The binder covered a largely nonpolar surface of an ABM domain-containing protein from Actinomycetes, where short helices meet the strands of a sheet and an adjoining loop. Every structure and outcome here was computed, so each verdict reflects a model's prediction and not an assay.

Target sequence: MAVVRTTRFQVDPEVVDEFLRRRAVMIDTLRQAFPGLVQARLARVDERTWVDTWLWESAEHVQAALGGAATIPAVPAAFELVSDAEAEQAEVVDAR

Starting binder, 63 residues: MLTEEQIKQKADQMLVDYIMSNETPEEILAKYTPEELRLMEEYVNKHPSPSEKDIKKWFKLLR

Structure prediction before any mutation:
């Protein structure tokens, strides 16, 4: 069953360009290493607040990525630029 | 003796768990020994980053 992980977080406006660069490398690397990561959408709520939505093929694929993602340097490098993160995981029931 | 690189790796894993897992801070912290947590806190204090304020809140939960 596909799942969506949604993370809301803050990024200091002064580091947004760097965050976007690091995130792009992180996402590209994660999709190569963990093909269960189907899509990642980053949306901006305001100057500091962002919502990142990652679509995974299954909860099992998320668990596999948790086991290895921290060993990919691009992952902690991107995550260290965010603060006040809150995450939610939900089962995909309908997609059109 | 744990190396600084090993402690960095554990701190990185904790940050990834924080963002990517559904676990509570208490569940995440329980994965590490008290000595590991002390060394991880020292490492985080030496290497400031925007995420550090979230991580420092977690270390306060140990008290």
């Amino acid at each position: 069953m596909a799942v969506v992980r949604t993370t809301r977080f803050q990024v200091d406006p002064e580091v947004v360009d760097e965050f976007l660069r690091r995130r792009a490398v992180m996402i590209d690397t994660l999709r190569q290493a963990f093909p269960g990561l189907v899509q990642a959408r980053l949306a901006r709520v305001d100057e500091r607040t962002w919502v990142d939505t990652w679509l995974w093929e299954s909860a099992e694929h998320v668990q596999a990525a948790l086991g290895g993602a921290a060993t990919i340097p691009a992952v902690p490098a991107a995550f260290e630029l965010v603060s006040d993160a809150e995450a939610e995981q939900a089962e995909v029931v309908d997609a059109r | 003796m744990l190396t600084e690189e090993q402690i960095k790796q554990k701190a990185d894993q904790m940050l990834v768990d924080y963002i990517m897992s559904n676990e509570t801070p208490e569940e995440i912290l329980a994965k590490y020994t008290p000595e590991e947590l002390r060394l991880m806190e020292e490492y985080v204090n030496k290497h400031p980053s925007p995420s550090e304020k979230d991580i420092k809140k977690w270390f306060k939960l140990l008290r």

In the starting model, the binder's first helix laid L15, V16, I19 and M20 around target F79, and the loop after it reached target R5. The binder's fourth helix ran along the target from E80 to D84.

The first step mutated S51->D and D54->E in the fourth helix. The variant showed a predicted loss in affinity. Binder S51 had formed backbone hydrogen bonds with target E80 and V82, while D54 had rested on target S83 and bonded to the backbone of D84, close to that residue's negative charge. The variant could not be placed reliably, so its contacts were unknown. An added acid beside target E80 and a longer one beside D84 may both have been unwelcome. The starting design was kept.

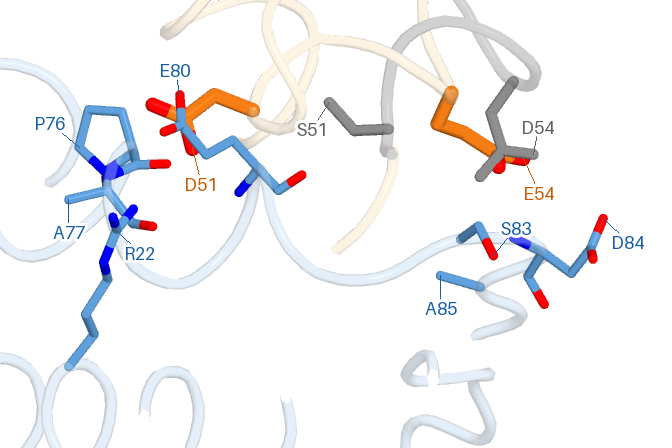
S51->D and D54->E, with the variant laid onto the earlier design's pose near target E80, S83 and D84; old side chains are gray, new ones orange and target residues blue. Only one of the repeated predictions is pictured each time, with dashes for its possible hydrogen bonds; the text goes by what most predictions agree on, which may be fewer bonds.

The outcome of N22->S, in the loop after the first helix, was no real change in predicted binding. Binder N22 had made a hydrogen bond to target R5, and the shorter serine only grazed that arginine. The bond therefore seemed to contribute little. The mutation was not carried forward.

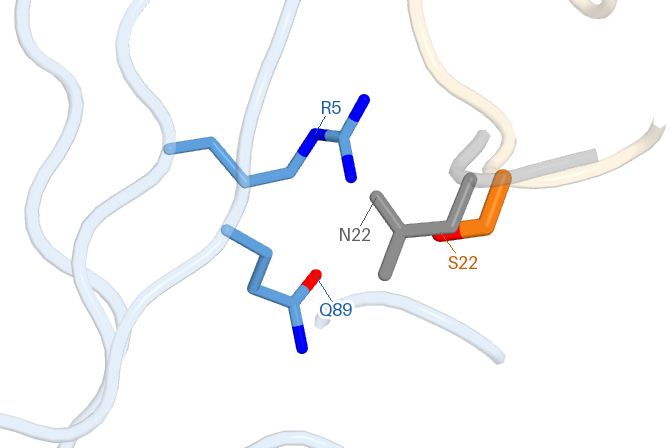
N22->S beside target R5 and Q89.

The D17->L and N22->D variant was built next, and it was predicted to be the stronger binder. Position 17, on the first helix, had no lasting contact with the target as either residue. D22 gave up the hydrogen bond to target R5 without a steady replacement, while binder V16 gained a contact with target V75. Leucine favors a helix more than aspartate does, and an acid near R5 could offer some attraction, but neither mutation was tested alone. This became the best design so far.

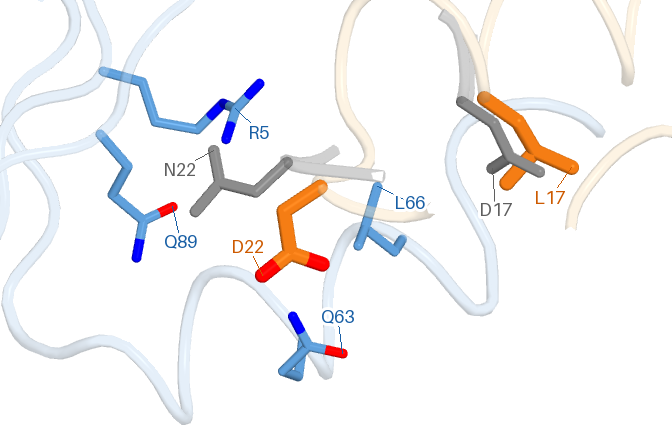
D17->L and N22->D, with target R5, Q63, L66 and Q89.

Mutating V16->A and Y18->L in the first helix gave a large loss in computed affinity. Binder V16 had nestled among target A70, V75, P76 and F79. Y18 had lain against target A85 and made a hydrogen bond to its backbone. No dependable model of the complex emerged. Alanine would fill less of the nonpolar patch and leucine has no hydroxyl to offer, so either could have been responsible. Both were dropped.

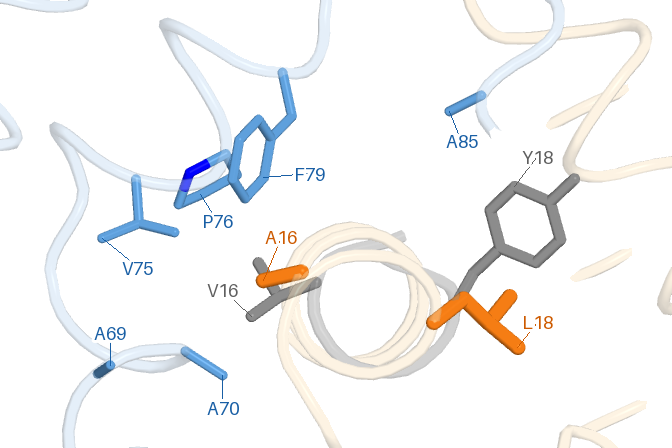
V16->A and Y18->L among target A70, V75, P76, F79 and A85.

The outcome of V16->I with P50->A was a large loss of predicted binding, and the pair was discarded. Isoleucine added a carbon at the binder position facing target A70, V75, P76 and F79, and alanine removed the proline ring that had touched target L81 at the start of the fourth helix. The variant's placement was uncertain. With both a smaller and a larger residue faring badly at 16, a close fit for valine was plausible, although each had come with a second mutation.

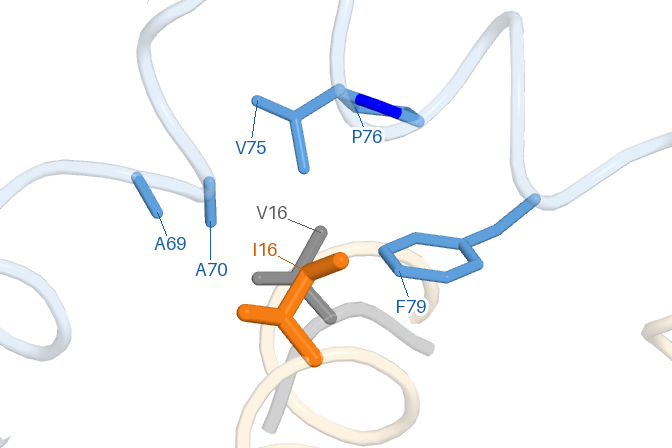
V16->I facing target A70, V75, P76 and F79.

The M20->F and S51->F variant, built from the best design so far, was modelled as a much weaker binder. Binder M20 had reached target L66, A69 and F79 while its backbone bonded to R5, and S51 had sat against the target backbone at E80 and V82. The prediction settled on no trustworthy arrangement. Rigid rings may have fitted poorly where a flexible methionine and a small serine had been. Neither was retained.

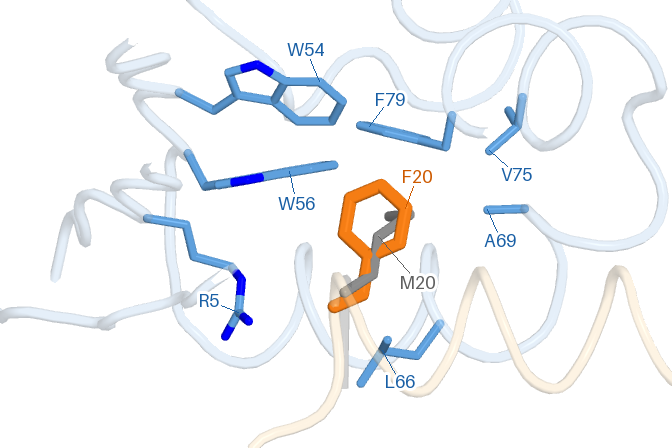
M20->F surrounded by target R5, W54, W56, L66, A69 and F79.

The single mutation W58->M, in the fourth helix, brought a large gain in predicted affinity. Neither tryptophan nor methionine held a steady contact with the target, and the one addition was binder K53 settling against target D84. The contacts did not account for so large an effect. Methionine may have let the binder's helices pack in a way that presented the interface better. The variant became the best design so far.

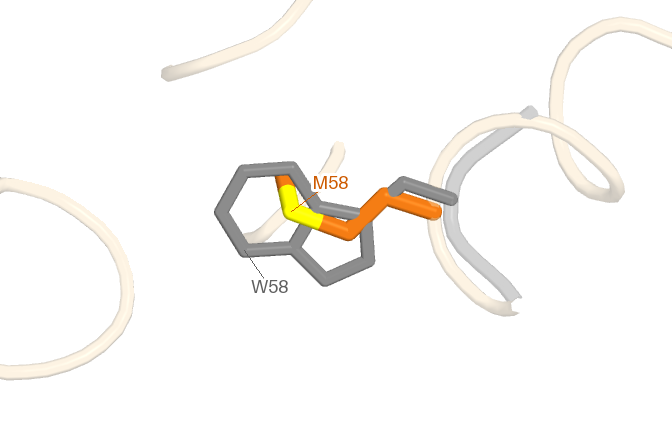
W58->M, with no target residue close enough to be drawn.

The outcome of S49->K with S51->F was a large drop in computed binding. Binder S49, in the loop before the fourth helix, had only brushed target E80, whereas lysine lay against it and formed a salt bridge. F51 still touched E80 and kept the backbone hydrogen bond with target V82, but lost the one with E80. Binder V16 picked up target A69, and K53 no longer packed against D84. The new salt bridge was not enough to rescue the pair, possibly because the ring disturbed the backbone pairing. The variant was set aside.

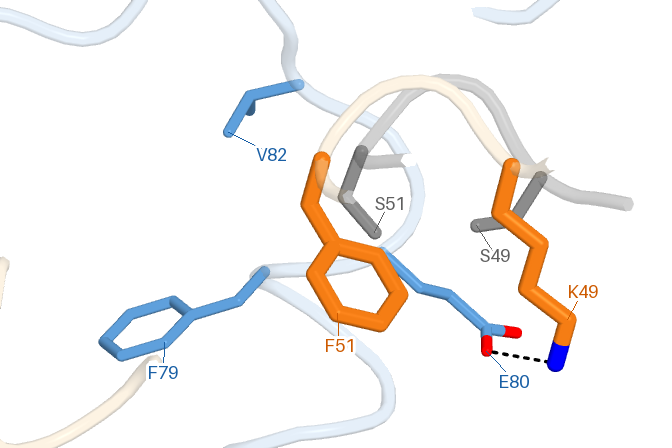
S49->K and S51->F next to target F79, E80 and V82.

The Y18->F and D54->L variant was predicted to be by far the weaker binder and was not kept. Binder Y18 had bonded to the backbone of target A85, and D54 to the backbone of both D84 and A85. No reliable complex was obtained. Both replacements lack side-chain hydrogen-bonding groups, which suggested that this target loop needed polar partners. Relieving the like-charge pairing of binder D54 with target D84 evidently did not compensate.

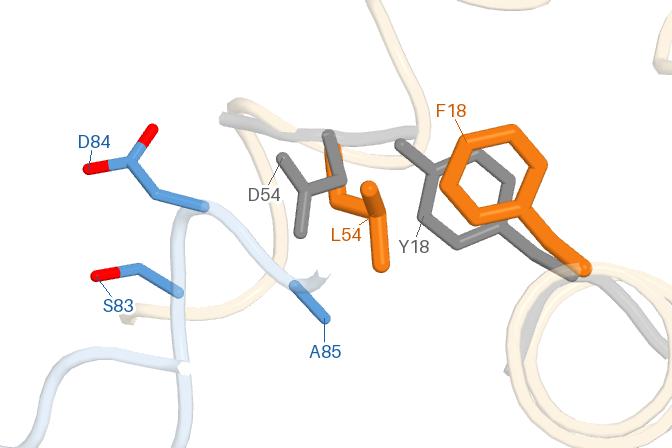
Y18->F and D54->L along target S83, D84 and A85.

On its own, I19->V in the first helix caused a large loss in predicted affinity. Like isoleucine, valine touched target F79 and made a backbone hydrogen bond to R5. Farther off, binder D54 gained a contact with target S83 and K53 lost its packing on D84. These small shifts did not readily explain the loss, but valine is one carbon shorter and probably filled the space beside F79 less well. I19 stayed.

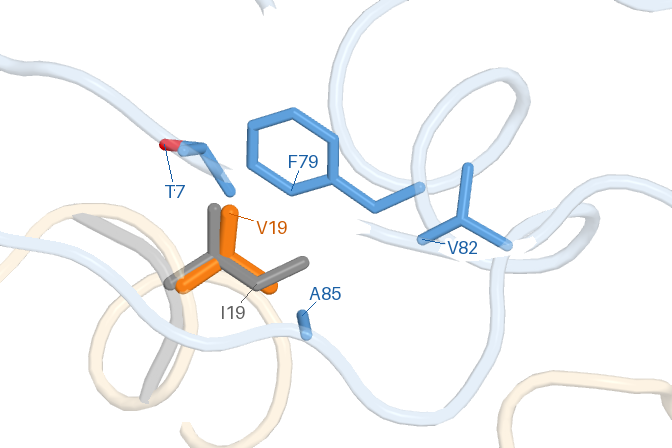
I19->V near target T7, F79, V82 and A85.

The outcome of A11->V with Q13->E, both in the first helix, was a gain in modelled binding. Binder position 11 had no steady target contact before or after, and glutamate rested on target A70 just as glutamine had. The contacts left the gain unexplained, and it could not be assigned to either mutation. Both were carried into the new best design so far.

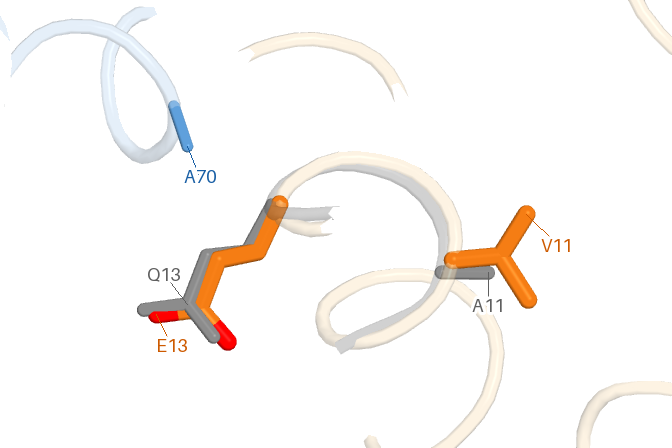
A11->V and Q13->E, with target A70.

The E13->L and K57->E variant was predicted to be neither stronger nor weaker than that design. Binder L13 kept the contact with target A70, and L17 now reached target L66. In the fourth helix, K57 had formed a salt bridge with target D84, which glutamate could not make. Either that bridge mattered little or the added nonpolar contact offset its loss. The best design so far was unchanged.

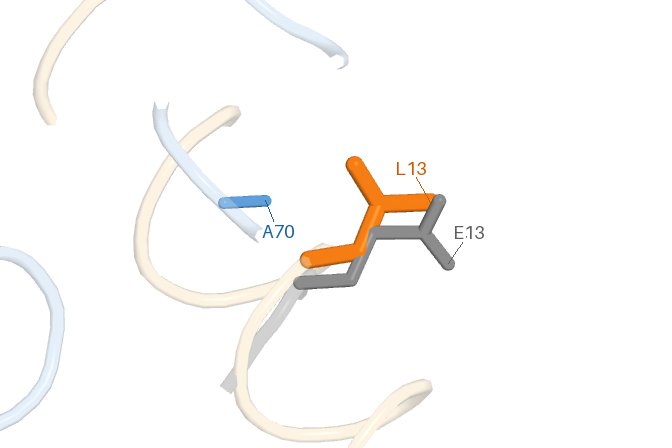
E13->L beside target A70.

Mutating L15->K and V16->A produced a large loss in computed affinity. Binder L15 had covered target F79 and E80, and V16 had touched A70, V75 and F79. The variant had no well-defined position on the target. Lysine might in principle have paired with E80, but it also put a charge beside the F79 ring while alanine took away nonpolar bulk. The result agreed with the earlier V16->A variant, again without isolating that mutation, and the pair was dropped.

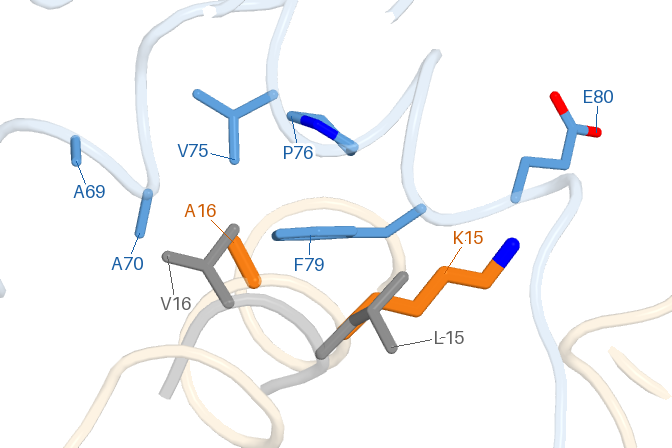
L15->K and V16->A against target A70, V75, F79 and E80.

The outcome of M20->Y with S51->Y was a steep fall in predicted binding. By this step, binder M20 occupied a pocket lined by target W54, W56, L66, A69 and F79, and S51 still paired with the target backbone at E80 and V82. The model could not dock the variant with confidence. As with phenylalanine at the same positions, ring bulk was a likely cause, though the two sites could not be separated. Neither tyrosine was kept.

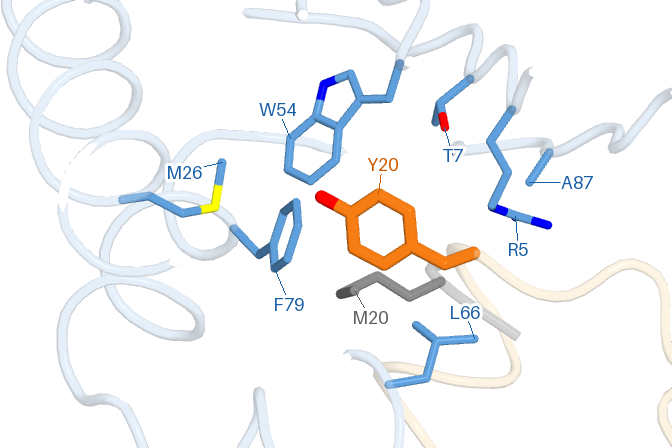
M20->Y among target R5, T7, M26, W54, L66 and F79.

The D12->V variant, changed only in the first helix, was modelled as a far weaker binder. Binder D12 had touched target P76, and valine touched both P76 and A70. Meanwhile binder E13 lost its contact with target A70, and L15 lost E80. The branched side chain may have nudged the helix out of its seat, gaining a contact at its neighbors' expense. D12 was retained.

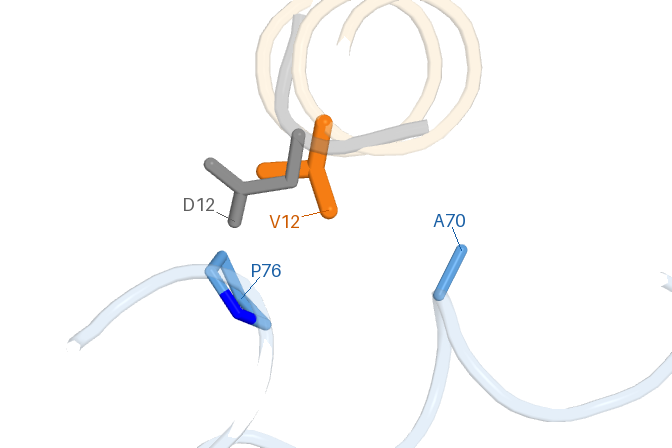
D12->V near target A70 and P76.

Mutating L15->Y and P50->F led to a loss in predicted affinity. Binder Y15 stayed on target F79 but no longer touched E80. F50 kept the contact with target L81, reached the target's D12 and V15, and made a backbone hydrogen bond with E80. Binder I19 gained target A85 and D54 gained S83, while K53 lost its packing on D84. The broader contact did not pay off, perhaps because the rings shifted the fit or because proline had helped start the fourth helix. The pair was not adopted.

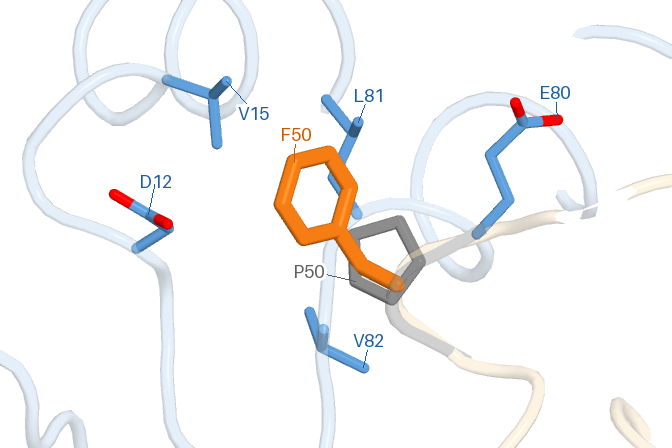
P50->F with target D12, V15, E80, L81 and V82.

The best design overall carried A11->V, Q13->E, D17->L, N22->D and W58->M. It was predicted to bind far better than the start, and its interface was modelled with confidence. In that model, binder D22 did form a salt bridge with target R5.

Final binder: MLTEEQIKQKVDEMLVLYIMSDETPEEILAKYTPEELRLMEEYVNKHPSPSEKDIKKMFKLLR

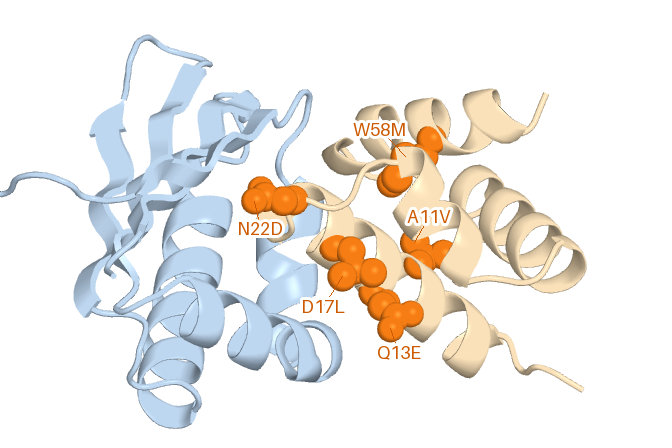
The whole final complex, with the target pale blue, the binder pale orange and the side chains that differ from the start as orange spheres.

For this target, the predictions favored a closely fitted aliphatic cluster around target F79: binder L15, V16, I19 and a flexible M20, with the backbone of binder residues 19 to 21 bonding to target R5. Along target E80 to A85, they favored P50, a small S51 for backbone pairing, and polar groups at Y18 and D54, with K53 beside target D84. Binder positions 13, 22 and 57 appeared more tolerant, and methionine was preferred to tryptophan at 58, away from the interface. The clearest changes to avoid were valine at 12 or 19, each tested alone. Paired mutations also argued against rings at 15, 20, 50 or 51, an acid at 51, lysine at 15, resizing V16, and stripping the polar groups from 18 and 54. Overall, the predicted gains came from mutations at the rim or away from the interface that left its central side chains intact.